# Tuning a nanobody against a Parabacteroides winged helix-turn-helix protein

The target, a winged helix-turn-helix domain-containing protein from unclassified Parabacteroides (possibly just one domain): MLTHEIGSNAGDVYTLLSQKGRLSIRKIGELTYKQESVIFLSLGWLLRENKIKITEQNGELVSEISYTTSDMYY

The starting nanobody: QVQLVESGGGLAKPGGSLRLSCVATGTFFLFFSRGWYRQAPGKDRELVAEINLIGETNYADSVKGRFTISRDDAKNAVYLQMSDLKSEDTAVYYCNIEALVRPSGILELRDYWGQGTRVTVSS

Structure prediction before any mutation:
């Protein structure tokens, strides 16, 4: 998969998370129709850029947008 | 969290072959990338080869056609088959793995490095 394709897929996943909030890997697959490997590559891209965090909930990996210190507002 | 054990380095003659191995142990969820870097004396560390989660590979131009990276997911390993070795290949070779790990309750990508294995190619 070409690097710009990975970046485009990562953008799709990020947009989905911004719209739906916290989602499991399974649910991301259902909503995007992407293969699991493509989803993991997308999540890796977003993790490297510090745009998401991943936690484990009820035995599942769950992704959500990560708000850094620079994203905080008062 | 993840420890890397490298093996397979040593002395080779020009035109010879070596196979480097790197095995990961510890606690992790998955590897996003696995690769080999090298550093010759007085030079910066450089990428030699890498393989990603879906099996796509990337090679330095200086080793294309001579080196092959491969992986074994059952053994959590990455290999570098080096053929047609040249004196320019003399360096310390380092295994690198980018892994998804949970050091503190949140999953993070972290880079892990082996201790290095020396490859010497001399006539």
């Amino acid at each position: 998969m070409l690097t710009h394709e990975i970046g485009s897929n990562a953008g799709d996943v990020y947009t989905l998370l911004s719209q739906k909030g916290r989602l499991s890997i399974r649910k991301i697959g259902e909503l995007t129709y992407k293969q699991e490997s493509v989803i993991f590559l997308s999540l890796g891209w977003l993790l490297r850029e510090n745009k998401i965090k991943i936690t484990e909930q009820n035995g599942e990996l769950v992704s959500e947008i990560s708000y850094t210190t620079s994203d905080m507002y008062y | 969290q993840v420890q890397l054990v490298e093996s397979g380095g040593g002395l080779a003659k020009p035109g010879g072959s070596l196979r480097l191995s790197c095995v990961a142990t510890g606690t992790f969820f998955l590897f996003f990338s696995r690769g080999w870097y090298r550093q010759a004396p007085g030079k910066d560390r450089e990428l030699v080869a890498e393989i990603n989660l879906i099996g796509e590979t990337n090679y330095a131009d200086s080793v294309k056609g001579r080196f092959t990276i491969s992986r074994d997911d059952a053994k959590n390993a990455v290999y570098l088959q080096m053929s047609d070795l040249k004196s320019e290949d003399t360096a310390v070779y380092y295994c690198n793995i980018e892994a998804l790990v949970r050091p503190s309750g949140i999953l993070e990508l972290r880079d892990y490095w082996g201790q290095g294995t020396r490859v010497t190619v001399s006539s």

The site includes a largely nonpolar helical face (target S37, F40, L41, G44, L47, R48), neighboring strands (K53 to E56, L61) and the N-terminal region. Numbering is sequential along each chain, not an antibody scheme. All structures and binding effects here are computed, so however believable, they remain unmeasured predictions. Each step mutates the working design, meaning the best nanobody so far.

## Step 1: E to M at position 56, L to Y at position 109

Binder E56 in CDR2 touches target M1 and hydrogen-bonds to its backbone. Binder L109 in CDR3 rests on target G44, L47 and R48. The variant ranks worse and is dropped. It has no reliable modelled placement; tyrosine may be too bulky here, or the glutamate may be missed.

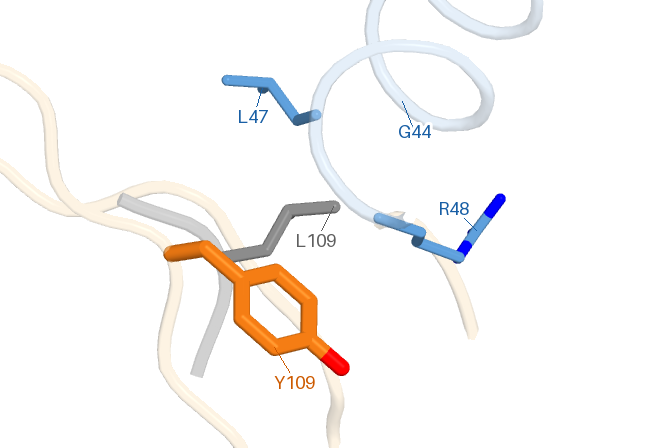
L to Y at position 109, overlaid on the earlier pose by target G44, L47 and R48 (old side chain gray, new orange, target blue). Only one of the repeated predictions is pictured each time, with dashes for its possible hydrogen bonds; the description keeps to bonds found in a majority of the models.

## Step 2: F to L at position 29, I to L at position 106

Binder F29 in CDR1 contacts target L61, while binder I106 grazes target K53, I54 and T55. This pair gives a poorer predicted binder, so the starting design stays. The binding geometry is uncertain, leaving no contacts to explain why.

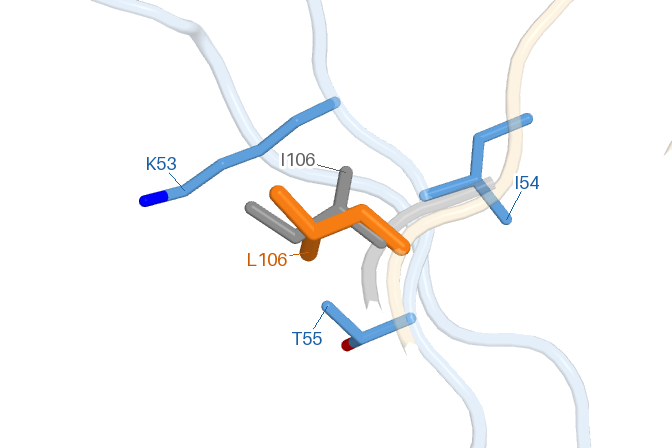
I to L at position 106, beside target K53, I54 and T55.

## Step 3: L to N at position 30, R to T at position 102

Binder L30 leans on target F40, and binder R102 forms a salt bridge with target E56. The mutations are computed to be unfavorable and are discarded. No dependable pose emerges, plausibly because a nonpolar contact and a charge pair are sacrificed together.

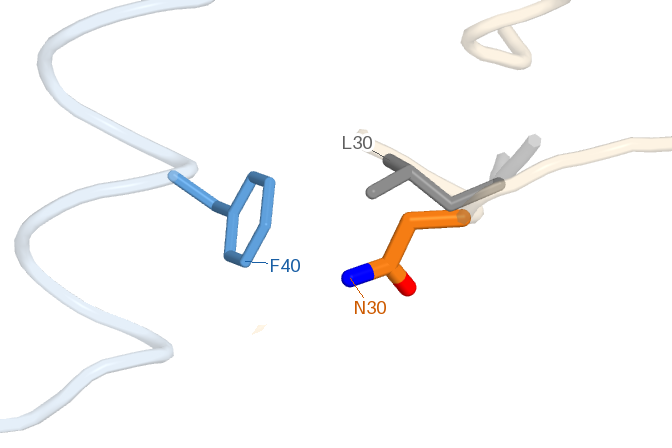
L to N at position 30, beside target F40.

## Step 4: F to L at position 32, L to V at position 109

Binder F32 covers target F40 and G44, and binder L109 meets target G44, L47 and R48. The modelled interaction gets stronger, and this becomes the working design.

Binder L32 now touches target L41, while V109 keeps its predecessor's partners. Binder F29 and L100 gain contact with target F40, though the hydrogen bond to target M1 disappears. Smaller side chains may let the loops settle against the helix, but neither mutation can be credited alone.

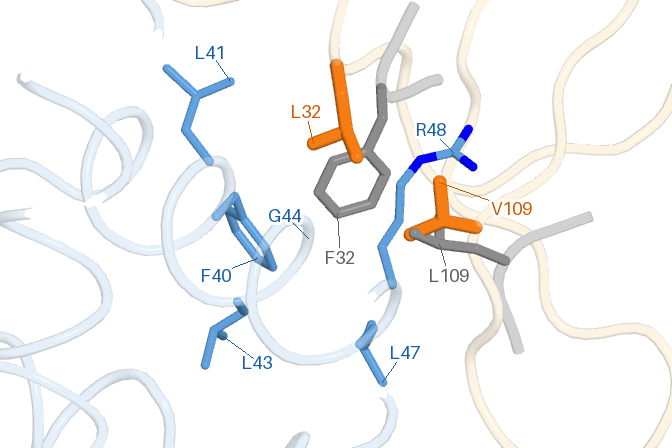
F to L at position 32 and L to V at position 109, against target F40, L41, G44, L47 and R48.

## Step 5: L to I at position 30, I to A at position 54, L to Y at position 107

Binder L30 contacts target F40, and binder I54 covers target S37, V38 and L41. Binder L107 lies against target I54 and L61, with a backbone-to-backbone hydrogen bond to the former. The trio ranks better and is carried forward.

Binder I30 keeps its contact, while A54 only brushes the helix. Binder Y107 retains leucine's interactions and adds target T55, suggesting that the ring covers the strand more fully. Elsewhere, binder L32 shifts from target L41 to F40, binder L53 also reaches that ring, and the hydrogen bond to target M1 returns.

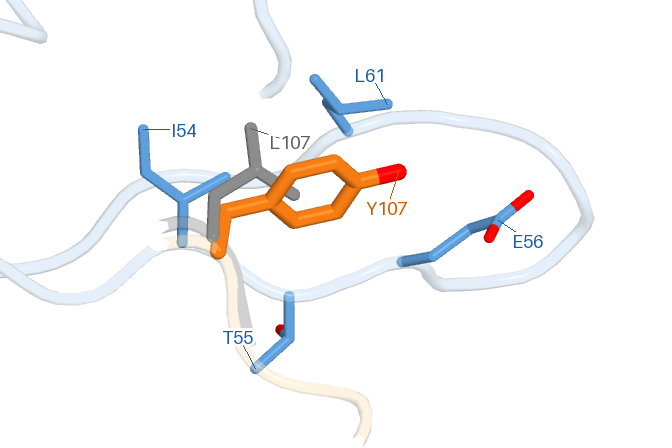
L to Y at position 107, beside target I54, T55, E56 and L61.

## Step 6: G to R at position 105, I to E at position 106

Binder G105 has no consistent partner, and I106 just grazes target I54. These mutations are expected to enhance affinity, and both join the working design. Binder R105 skims target I54, T55 and E56, while binder E106 rests against target K53. Complementary charges may help, although neither forms a modelled salt bridge.

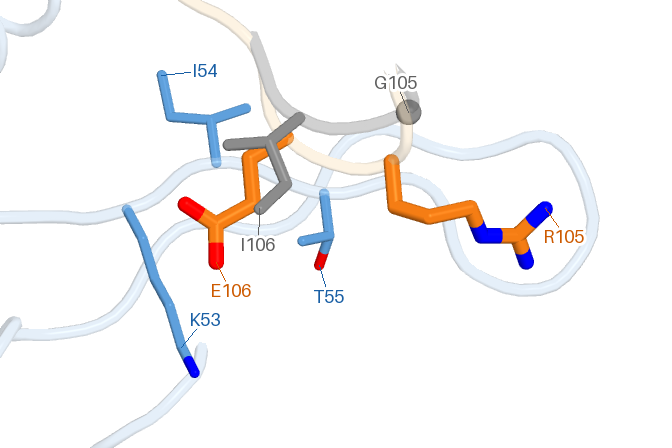
G to R at position 105 and I to E at position 106, along target K53, I54 and T55.

## Step 7: F to G at position 29, L to F at position 53, Y to N at position 107

Binder F29 bridges target F40 and L61; binder L53 covers target S37, F40 and L41; binder Y107 spans target I54, T55 and L61. The result is a far poorer predicted binder and is dropped. It cannot be placed confidently, perhaps because two aromatic contacts vanish at once.

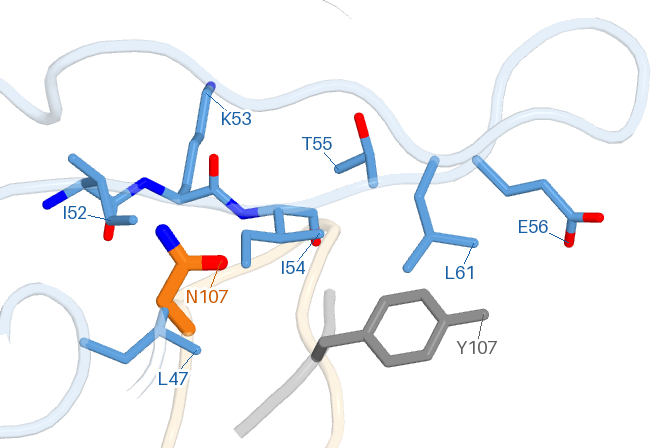
Y to N at position 107, overlaid on the earlier pose near target I54, T55 and L61.

## Step 8: L to E at position 53, T to I at position 57

Binder L53 sits on target S37, F40 and L41, whereas binder T57 makes no lasting contact. The modelled interaction gets weaker, so neither mutation stays. Binder E53 merely grazes target S37, binder I57 remains unengaged, and F29 loses both partners. A carboxylate probably suits this greasy patch poorly, since burying it means shedding water.

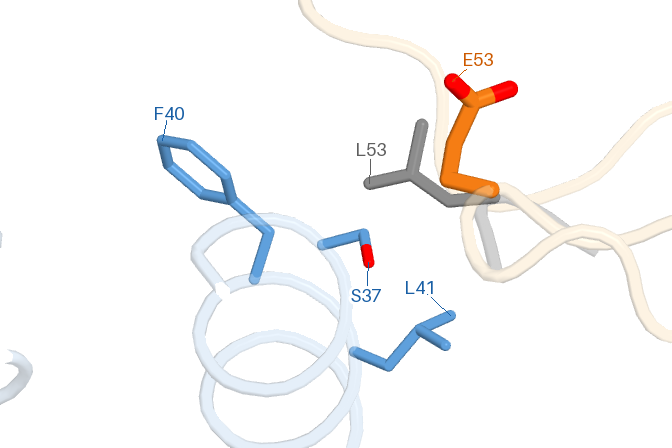
L to E at position 53, beside target S37, F40 and L41.

## Step 9: N to L at position 52, Y to L at position 107

Binder N52 touches target L41, and binder Y107 covers target I54, T55 and L61. The pair ranks worse and is set aside. Binder L52 contacts target L2 instead. Binder L107 keeps the backbone hydrogen bond but loses target T55, and binder F29 leaves target F40. Reduced coverage of helix and strand could explain the decline.

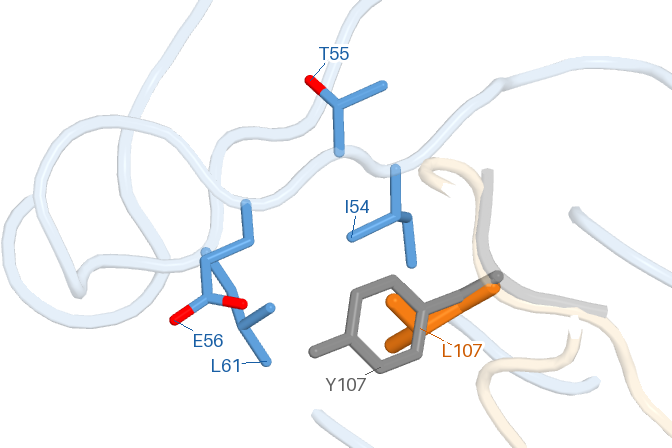
Y to L at position 107, beside target I54, T55, E56 and L61.

## Step 10: L to E at position 32, N to P at position 52, T to G at position 57

Binder L32 and N52 contact target F40 and L41 respectively; binder T57 has no regular partner. The combination is computed to be strongly unfavorable and is rejected. Its pose is unresolved. Charge beside the nonpolar helix may be costly, and proline and glycine could reshape CDR2.

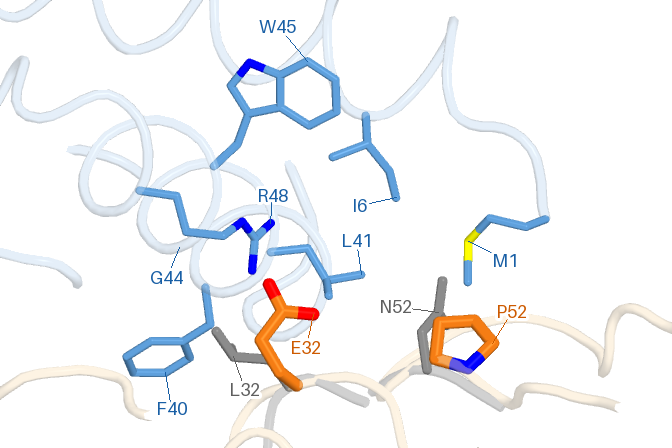
L to E at position 32 and N to P at position 52, overlaid on the earlier pose near target F40, L41 and G44.

## Step 11: L to E at position 100, Y to W at position 107

Binder L100 leans on target F40, while binder Y107 lies across target I54, T55 and L61. This variant ranks far worse, leaving the working design unchanged. No trustworthy placement results. Glutamate may disrupt the nonpolar cluster around target F40, or tryptophan may crowd the strand.

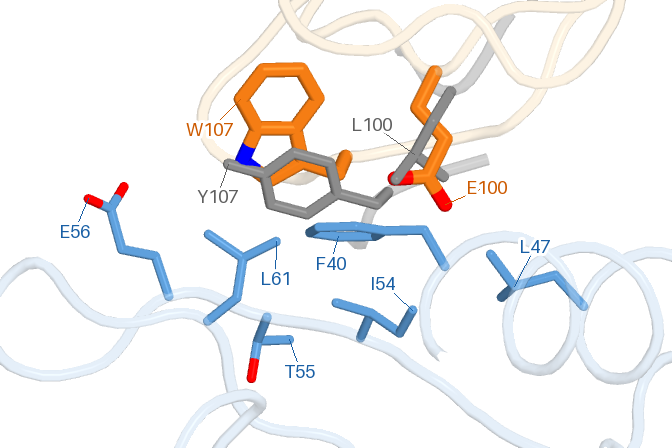
L to E at position 100 and Y to W at position 107, overlaid on the earlier pose near target F40, I54 and L61.

## Step 12: F to P at position 29, V to I at position 109

Binder F29 contacts target F40 and L61, and binder V109 meets target G44, L47 and R48. The mutations are expected to reduce affinity and are not kept. Binder I109 holds the same partners, but P29 has no stable contact, making the lost ring the likelier cause.

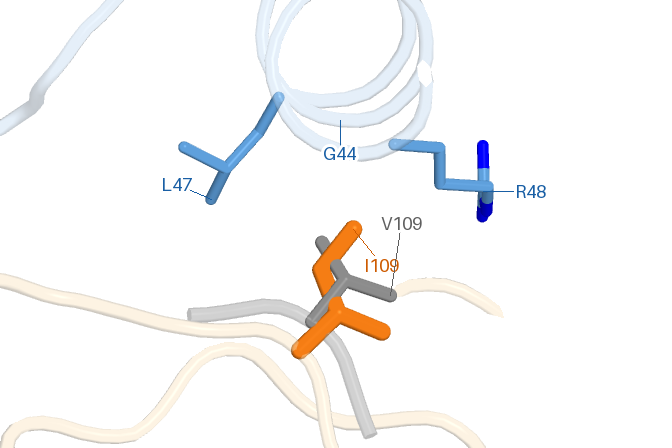
V to I at position 109, beside target G44, L47 and R48.

## Step 13: R to S at position 105, Y to K at position 107

Binder R105 lightly touches target I54, T55 and E56, and binder Y107 covers target I54, T55 and L61. The modelled interaction gets much weaker, and the variant is discarded. Its geometry is uncertain, but flexible, charged lysine seems a poor substitute for a ring against nonpolar side chains.

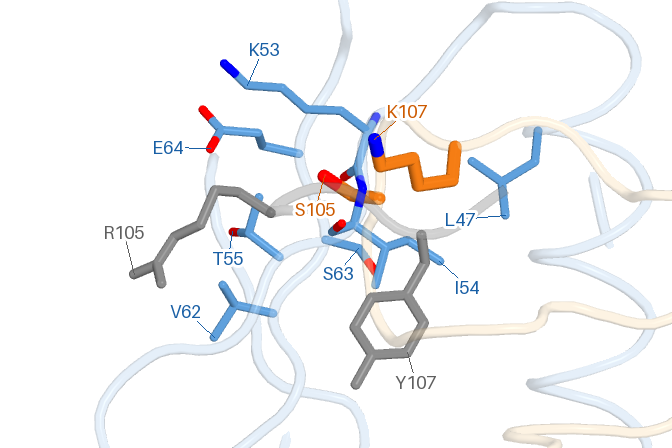
R to S at position 105 and Y to K at position 107, overlaid on the earlier pose near target K53, I54 and T55.

## Step 14: N to M at position 52, Y to P at position 107

Binder N52 rests on target L41, while binder Y107 covers the strand and hydrogen-bonds to the target I54 backbone. The pair ranks far worse and is dropped. There is no convincing pose. Proline lacks an amide hydrogen and restricts the backbone, so it may break the strand pairing.

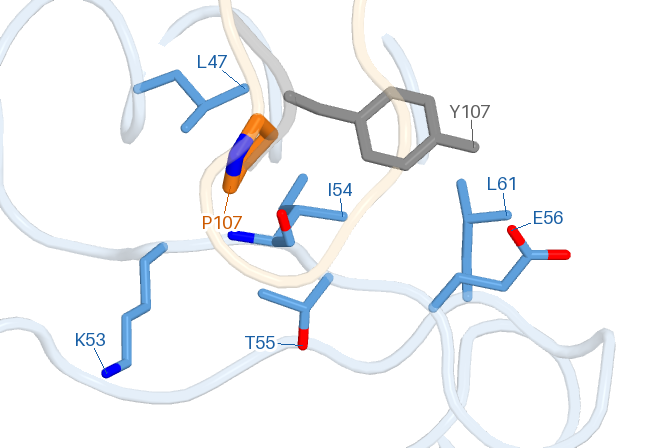
Y to P at position 107, overlaid on the earlier pose near target I54, T55 and L61.

## Step 15: L to W at position 32, R to Q at position 105

Binder L32 contacts target F40, and binder R105 skims target I54, T55 and E56. This is a far poorer predicted binder, so the working design stands.

Binder W32 touches target F40, L41 and G44 and hydrogen-bonds to the F40 backbone, while binder Q105 brushes only target I54 and T55. However, binder L100 loses target F40 and binder V109 loses target G44. The large ring may gain its contacts by displacing CDR3.

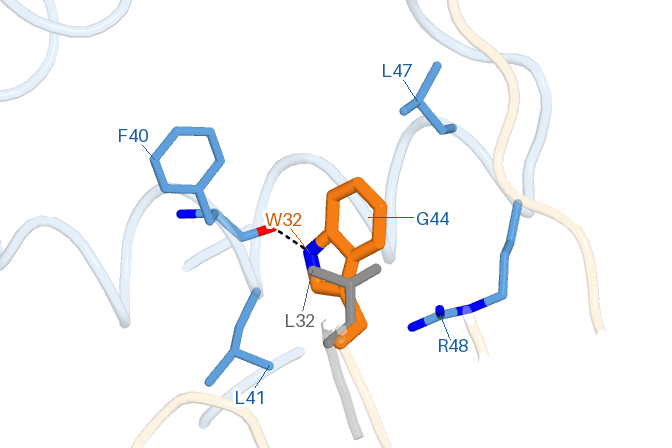
L to W at position 32, beside target F40, L41 and G44.

## Step 16: L to V at position 32, N to F at position 52

Binder L32 and N52 lie against target F40 and L41 respectively. The mutations are expected to reduce affinity sharply and are rejected. With no reliable pose, the cause is unclear: valine may be too short, or phenylalanine too bulky.

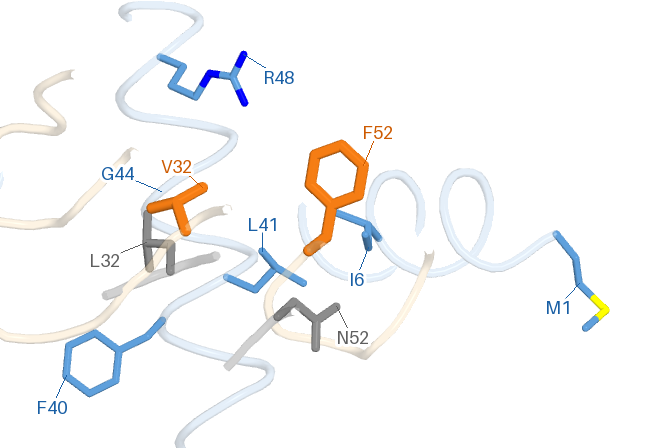
L to V at position 32 and N to F at position 52, overlaid on the earlier pose near target F40, L41 and G44.

## The final design and what the target wants

The best design comes from step 6. It ranks far better than the start and has a confidently predicted interface.

Its sequence: QVQLVESGGGLAKPGGSLRLSCVATGTFFIFLSRGWYRQAPGKDRELVAEINLAGETNYADSVKGRFTISRDDAKNAVYLQMSDLKSEDTAVYYCNIEALVRPSREYEVRDYWGQGTRVTVSS

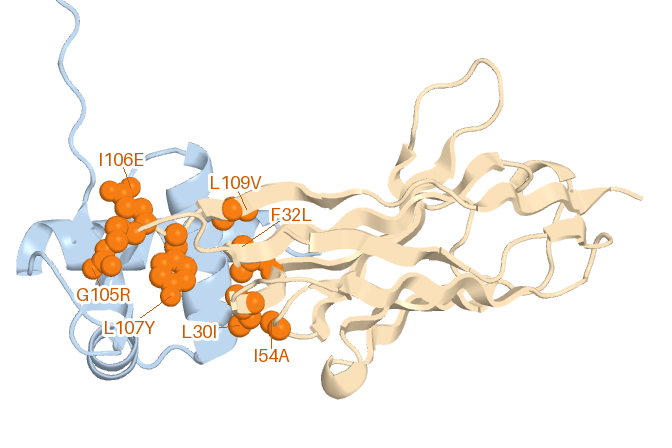
The final complex, with the target pale blue, the binder pale orange and side chains that differ from the start as orange spheres.

The predictions favor a nonpolar cluster around target F40, built from binder F29, I30, L32, L53 and L100. Beside it, they favor compact binder N52 against target L41, and a modest aliphatic side chain, binder V109, over target G44, L47 and R48.

On the strand, the preferred binder residue is Y107, which combines backbone pairing to target I54 with coverage of target T55 and L61. Charged residues complete the modelled interface: binder E98 and R102 form salt bridges with target R48 and E56 respectively, and binder E106 meets target K53. Binder E56 lies near the like-charged target E5, a possible liability.

The predictions argue against acidic residues in the nonpolar cluster, removing the ring at binder position 29, replacing Y107, or putting large aromatics at positions 32, 52 or 109. Since every step combines mutations, these single-position preferences remain inferences.